Engineer: The target is the RNA polymerase sigma-70 region 2 domain-containing protein from Paenibacillus, possibly just one domain of it: MDTDELIELVRLHGKSIYGFCYKLTGNKEDTDDLYQETFLKAVKLRPKMDASRNPKAFLISIAIRLHDRRAFGRSAVSGCV

The starting nanobody is: QVQLQESGGGLVQPGGSLRLSCAASGRTSDLLSEGWFRQAPGKGREFVASISWLLGLTDYTDSVKGRFTISRDNAKNTMYLQMNNLKPEDTATYYCARRDIILLRRSPSEYDHWGQGTQVTVSS

Co-folded model of the target and the binder:
Amino acid sequence: MDTDELIELVRLHGKSIYGFCYKLTGNKEDTDDLYQETFLKAVKLRPKMDASRNPKAFLISIAIRLHDRRAFGRSAVSGCV
Amino acid sequence: QVQLQESGGGLVQPGGSLRLSCAASGRTSDLLSEGWFRQAPGKGREFVASISWLLGLTDYTDSVKGRFTISRDNAKNTMYLQMNNLKPEDTATYYCARRDIILLRRSPSEYDHWGQGTQVTVSS
Repeated sequence: MDTDELIELVRLHGKSIYGFCYKLTGNKEDTDDLYQETFLKAVKLRPKMDASRNPKAFLISIAIRLHDRRAFGRSAVSGCV
Repeated sequence: QVQLQESGGGLVQPGGSLRLSCAASGRTSDLLSEGWFRQAPGKGREFVASISWLLGLTDYTDSVKGRFTISRDNAKNTMYLQMNNLKPEDTATYYCARRDIILLRRSPSEYDHWGQGTQVTVSS
């Protein structure tokens, strides 16, 4: 894990992303978990985020996807494509 | 090498306050989390509070929420625990601890570095 990457992302976007995570979850415990996972995932996805030229929106999309997986707990959705 | 040193423990009456300090020397990475644990005689180490300074997150065990406040002065590389409205059940040796990982965890086994402990006694 590149620590400098995480430091930079949190300094630039931490407050905004925390507020957004709170809107999704409605409580501190779930917000903290979602916030932490969002930034850890963002470091792993840094090349894609840089290519997007919109890191804040990219972080928000990560948070939404992580929240959807945690909230619904779906193991497999077999369905019509 | 990270070395942690607690201070600020002591004897206090019920309802009183103390502020514990944990000074760290050595490596100062922002990618860390720190916590306070306590151990009463005959018991294991119990989670009290934790902080991830870079992420701006704190966590507290239920019995201290609203009474204890964890904070960090990053310039001084020092973590604090403000303990208000102290009760006899808060009597313990308090340890500061550090993870070399930014995520908050409550289990003592997740922490990499430990201080020597400071005694807090709340005497009725």

Analyst: All structures and binding changes here come from computational prediction, not laboratory measurement.

Engineer: Numbering each chain sequentially, what do glutamine in place of Leu55 and phenylalanine in place of Leu57 do in the nanobody's CDR2?

Analyst: Computed binding goes down. Neither the start nor the mutant is placed reliably on the target, so contacts cannot say which substitution matters.

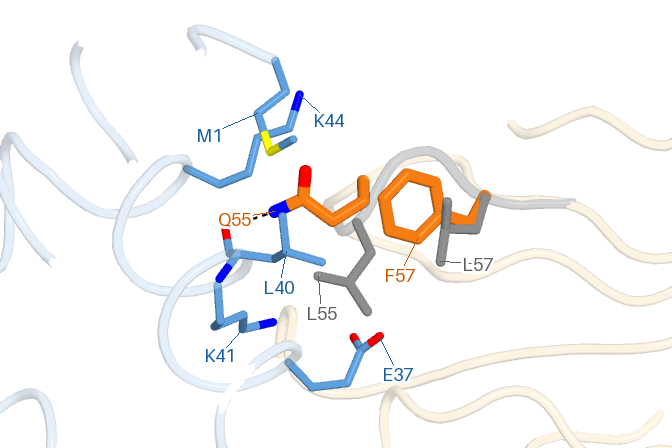
Glutamine in place of Leu55 and phenylalanine in place of Leu57 near target Glu37, Leu40 and Lys41, with the old binder overlaid on the new pose, old side chains gray, new ones orange and target residues blue. Dashes in these pictures mark polar contacts in a single prediction; the text counts only contacts that most of the models share.

Engineer: What about asparagine in place of Ile102, in CDR3?

Analyst: Computed binding holds about level. The placement remains uncertain, and the parent sequence stays.

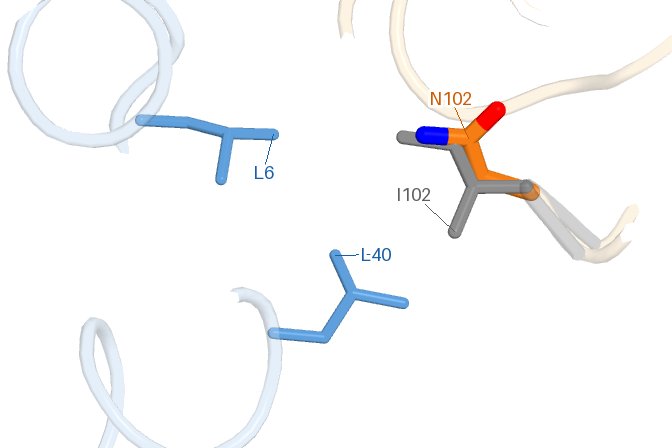
Asparagine in place of Ile102 near target Leu6 and Leu40, with the old binder overlaid on the new pose.

Engineer: And asparagine in place of Leu55?

Analyst: Computed binding goes down. Both mutants with an amide here fare worse, which may reflect a preference for a hydrophobic side chain, though no dependable pose shows why.

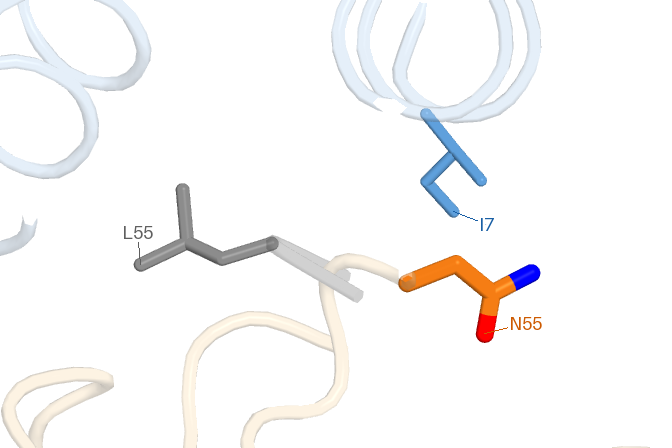
Asparagine in place of Leu55 near target Ile7, with the old binder overlaid on the new pose.

Engineer: In CDR1, how does phenylalanine in place of Asp30 fare?

Analyst: It takes computed binding down. A small acid becomes a bulky ring, but there are no trustworthy contacts to explain the drop.

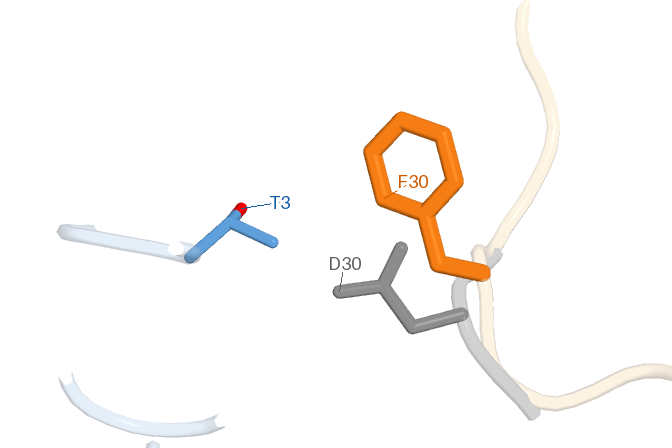
Phenylalanine in place of Asp30 near target Thr3, with the old binder overlaid on the new pose.

Engineer: Arginine in place of Leu57?

Analyst: Computed binding falls. The long, charged side chain leaves the pose unresolved, so the cause is unclear.

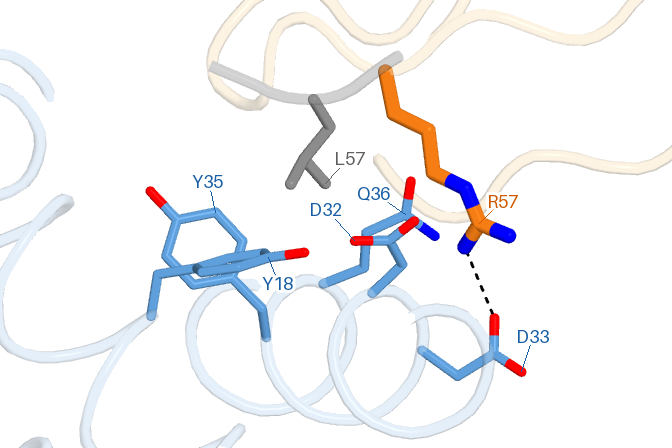
Arginine in place of Leu57, with target Tyr18, Asp32, Tyr35 and Gln36.

Engineer: What does glutamate in place of Leu104 do in CDR3?

Analyst: Computed binding goes down. This puts a negative charge on a hydrophobic stretch of the loop, but its partners on the target remain uncertain.

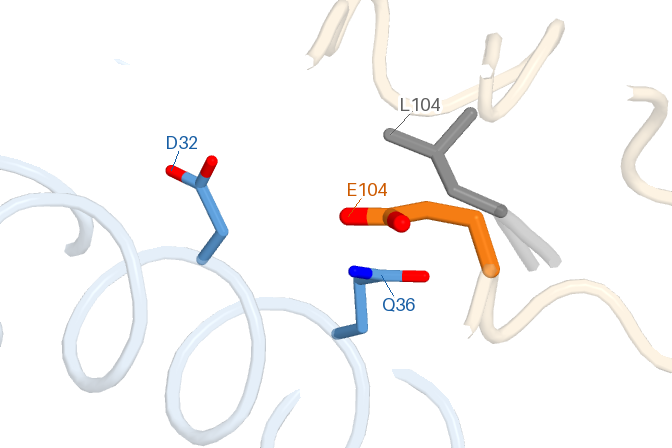
Glutamate in place of Leu104, with target Asp32 and Gln36.

Engineer: And isoleucine in place of Leu103, next door?

Analyst: Computed binding goes up, and this mutant becomes the parent sequence. A well-defined pose appears, with Ile103 resting against Gln36 and Leu40 on a target helix. Isoleucine is as hydrophobic as leucine but branches nearer the backbone, which may fit that surface better.

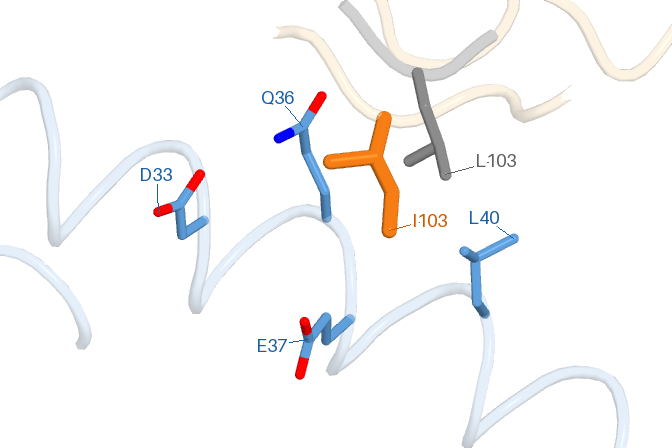
Isoleucine in place of Leu103, with target Asp33, Gln36, Glu37 and Leu40.

Engineer: On that parent sequence, what about threonine in place of CDR3's Arg105?

Analyst: Computed binding drops. Arg105 forms a salt bridge with target Asp33, which short, neutral threonine cannot replace, and the placement becomes uncertain again.

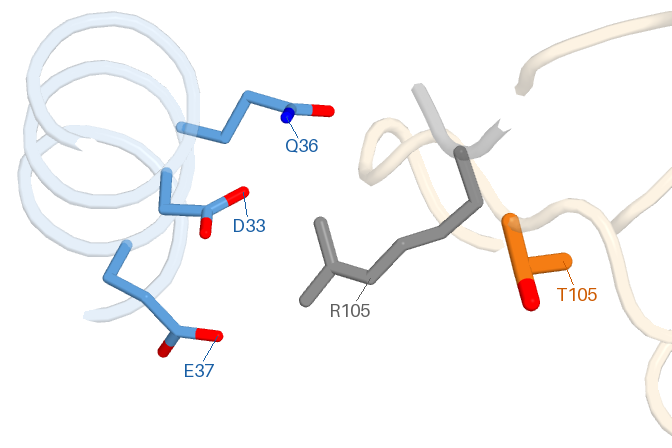
Threonine in place of Arg105, with target Asp33, Gln36 and Glu37.

Engineer: Suppose we combine glutamate in place of Leu31, in CDR1, with tyrosine in place of Ile102?

Analyst: Computed binding is essentially unchanged, so neither is kept. Glu31 retains leucine's contact with target Thr3 and adds a hydrogen bond to it. Tyr102 leans on target Leu6, whereas Ile102 meets Leu40. In CDR2, Leu54 moves from target Thr3 to Leu6, and Leu55 leaves Leu6. Gains and losses may cancel, but the substitutions cannot be judged separately.

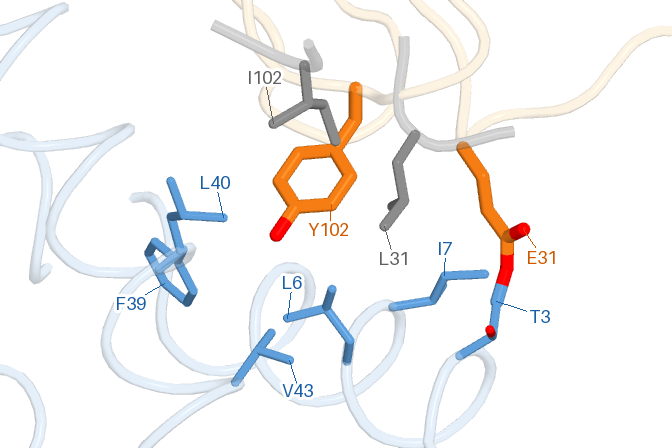
Glutamate in place of Leu31 and tyrosine in place of Ile102, with target Thr3, Leu6, Phe39 and Leu40.

Engineer: How about glutamate in place of Arg105?

Analyst: Computed binding goes down sharply. The salt bridge to target Asp33 is lost, along with any reliable pose. Repulsion between the two acids would explain why this costs more than threonine.

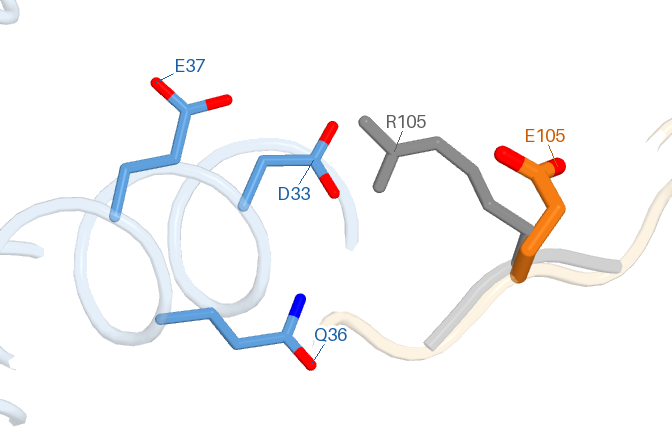
Glutamate in place of Arg105 near target Asp33 and Glu37, with the mutant overlaid on the parent's pose.

Engineer: Arginine in place of Asp30?

Analyst: Down goes computed binding. Asp30 only grazes target Thr3, yet the mutant has no settled placement. So light a contact does not explain the loss.

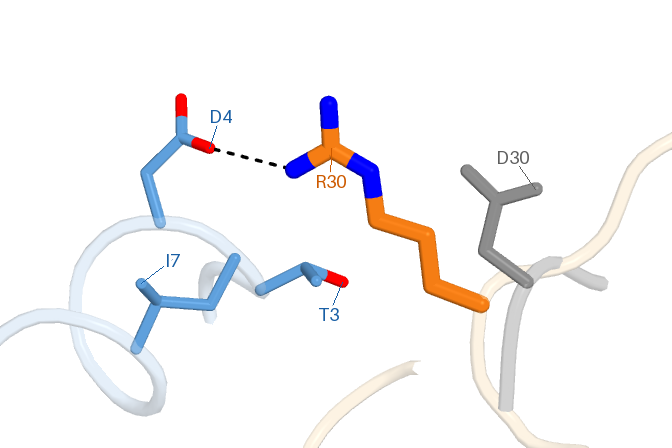
Arginine in place of Asp30, with target Thr3, Asp4 and Ile7.

Engineer: What does phenylalanine in place of Leu57 do by itself?

Analyst: Computed binding falls steeply. Leu57 nestles among target Tyr18, Asp32, Tyr35 and Gln36, while the mutant cannot be positioned reliably. The rigid ring is probably the wrong size or shape, so hydrophobicity alone seems insufficient.

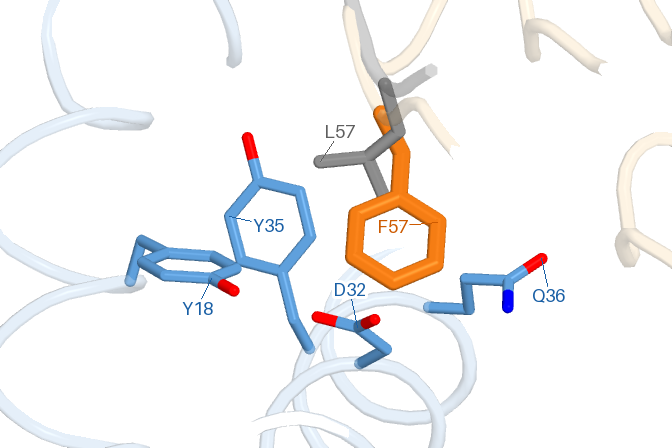
Phenylalanine in place of Leu57, with target Tyr18, Asp32, Tyr35 and Gln36.

Engineer: And histidine in place of Asp30 together with asparagine in place of Leu57?

Analyst: Computed binding goes far down. With the pose uncertain, neither Asp30's light touch on target Thr3 nor Leu57's packing has a clear replacement. Either substitution could contribute.

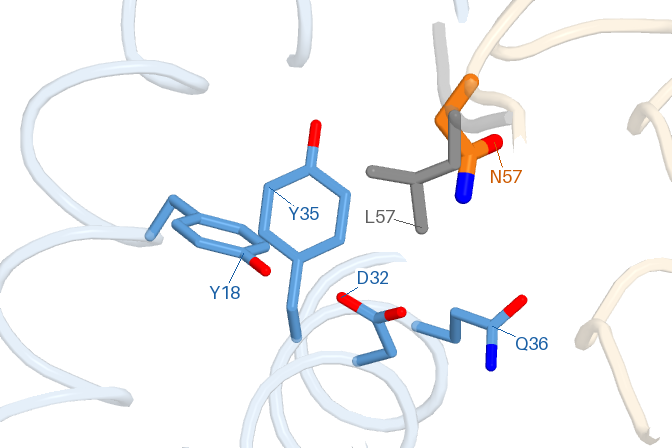
Asparagine in place of Leu57 near target Tyr18, Asp32, Tyr35 and Gln36, with the mutant overlaid on the parent's pose.

Engineer: What happens with phenylalanine in place of Ile102?

Analyst: Computed binding goes up greatly, giving a new parent sequence. Where isoleucine meets only target Leu40, the ring reaches Leu6, Phe39, Leu40 and Val43, apparently filling a hydrophobic patch between helices. Tyrosine's hydroxyl may suit that patch less well, though Glu31 clouds the comparison.

Elsewhere, binder Leu31 and Leu54 gain target Leu6, and Trp53 gains Ile7. Binder Leu54 leaves Thr3, Leu55 leaves Leu6, and Leu57 leaves Tyr18.

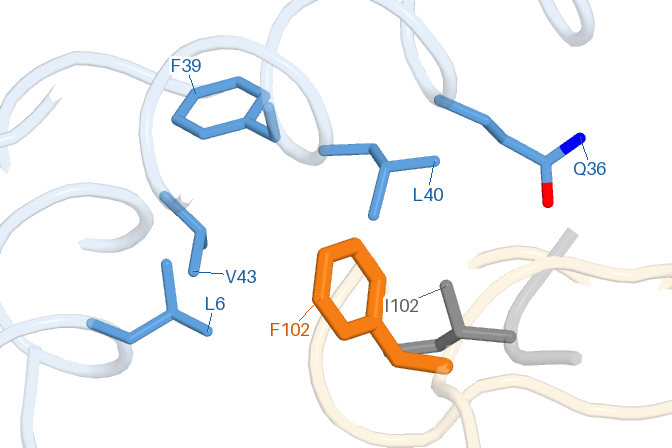
Phenylalanine in place of Ile102, with target Leu6, Phe39, Leu40 and Val43.

Engineer: From there, what about asparagine in place of Leu57 alone?

Analyst: Computed binding goes down heavily. Leu57 lies against target Asp32, Tyr35 and Gln36, but Asn57 holds no lasting contact, and the nanobody shifts. Binder Leu55 loses its backbone hydrogen bond to Tyr35, while Leu31 and Trp53 come away from Leu6 and Ile7. This suggests that leucine's nonpolar bulk anchors the whole arrangement.

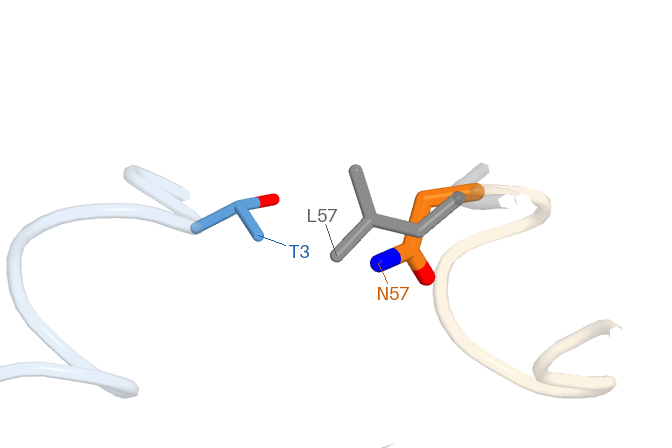
Asparagine in place of Leu57, with target Thr3 and the old binder overlaid on the new pose.

Engineer: Phenylalanine in place of Leu31?

Analyst: Computed binding declines. Leu31 touches target Leu6, whereas the ring sits against Thr3, and binder Ile101 loses target Leu40. The larger side chain may fit this spot less comfortably.

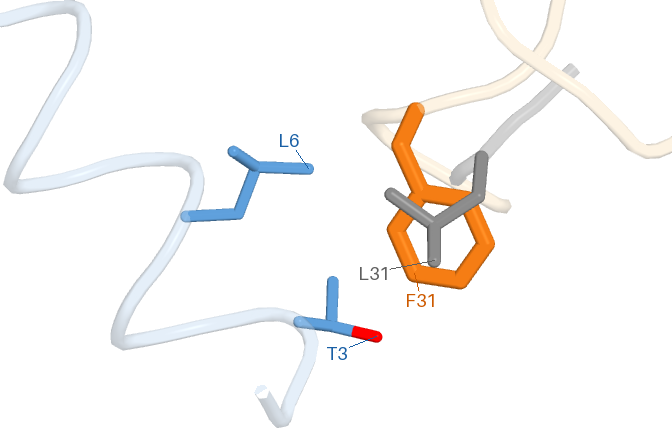
Phenylalanine in place of Leu31, with target Thr3 and Leu6.

Engineer: And isoleucine in place of Leu54 with isoleucine in place of Leu104?

Analyst: Computed binding goes up, and both are kept. Ile54 retains target Leu6 and Ile7 but gives up Val10. Ile104 preserves the backbone hydrogen bond to target Gln36 without leucine's packing there. Binder Thr58 gains a backbone hydrogen bond to target Lys28, while Leu31 loses Leu6 and Ile101 loses Leu40. The new bond may help, but the contacts do not clearly explain the gain, and neither substitution can be credited alone.

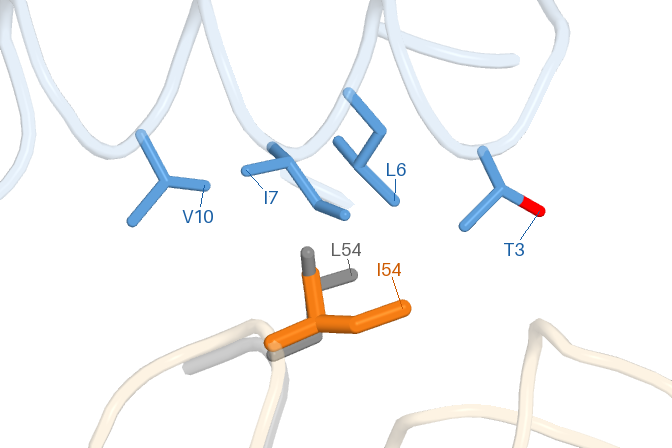
Isoleucine in place of Leu54, with target Thr3, Leu6, Ile7 and Val10.

Engineer: Which design comes out best overall?

Analyst: That mutant, carrying Ile54, Phe102, Ile103 and Ile104. Its computed binding is far above the start's, and its interface is predicted with confidence.

Its sequence is: QVQLQESGGGLVQPGGSLRLSCAASGRTSDLLSEGWFRQAPGKGREFVASISWILGLTDYTDSVKGRFTISRDNAKNTMYLQMNNLKPEDTATYYCARRDIFIIRRSPSEYDHWGQGTQVTVSS

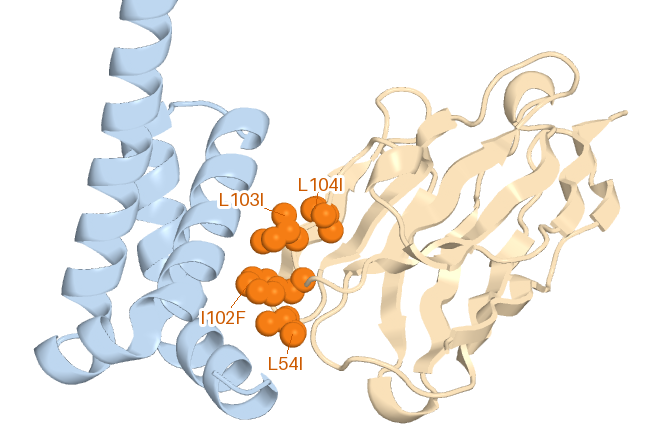
The whole final complex, with the target pale blue, the binder pale orange and side chains that differ from the start as orange spheres.

Engineer: What does this target want from a binder?

Analyst: The predictions favor hydrophobic side chains of the right shape against its helices. In CDR3, that means phenylalanine at 102 for target Leu6, Phe39, Leu40 and Val43, and isoleucine at 103 for Gln36 and Leu40. In CDR2, it means leucine at 57 among Tyr18, Asp32, Tyr35 and Gln36, leucine at 55 against Tyr35, Gln36 and Phe39, and Trp53 and Ile54 at the patch formed by Leu6 and Ile7.

Backbone hydrogen bonds tie binder positions 55, 58 and 104 to target Tyr35, Lys28 and Gln36, respectively, while binder Asp30 and Leu31 rest on Thr3. Arginine is favored at 105, although its earlier salt bridge to Asp33 is not among the final contacts.

The predictions argue against aromatic, polar or charged replacements at binder position 57, amides at 55, glutamate at 104, threonine or especially glutamate at 105, phenylalanine at 31, and bulky replacements at 30.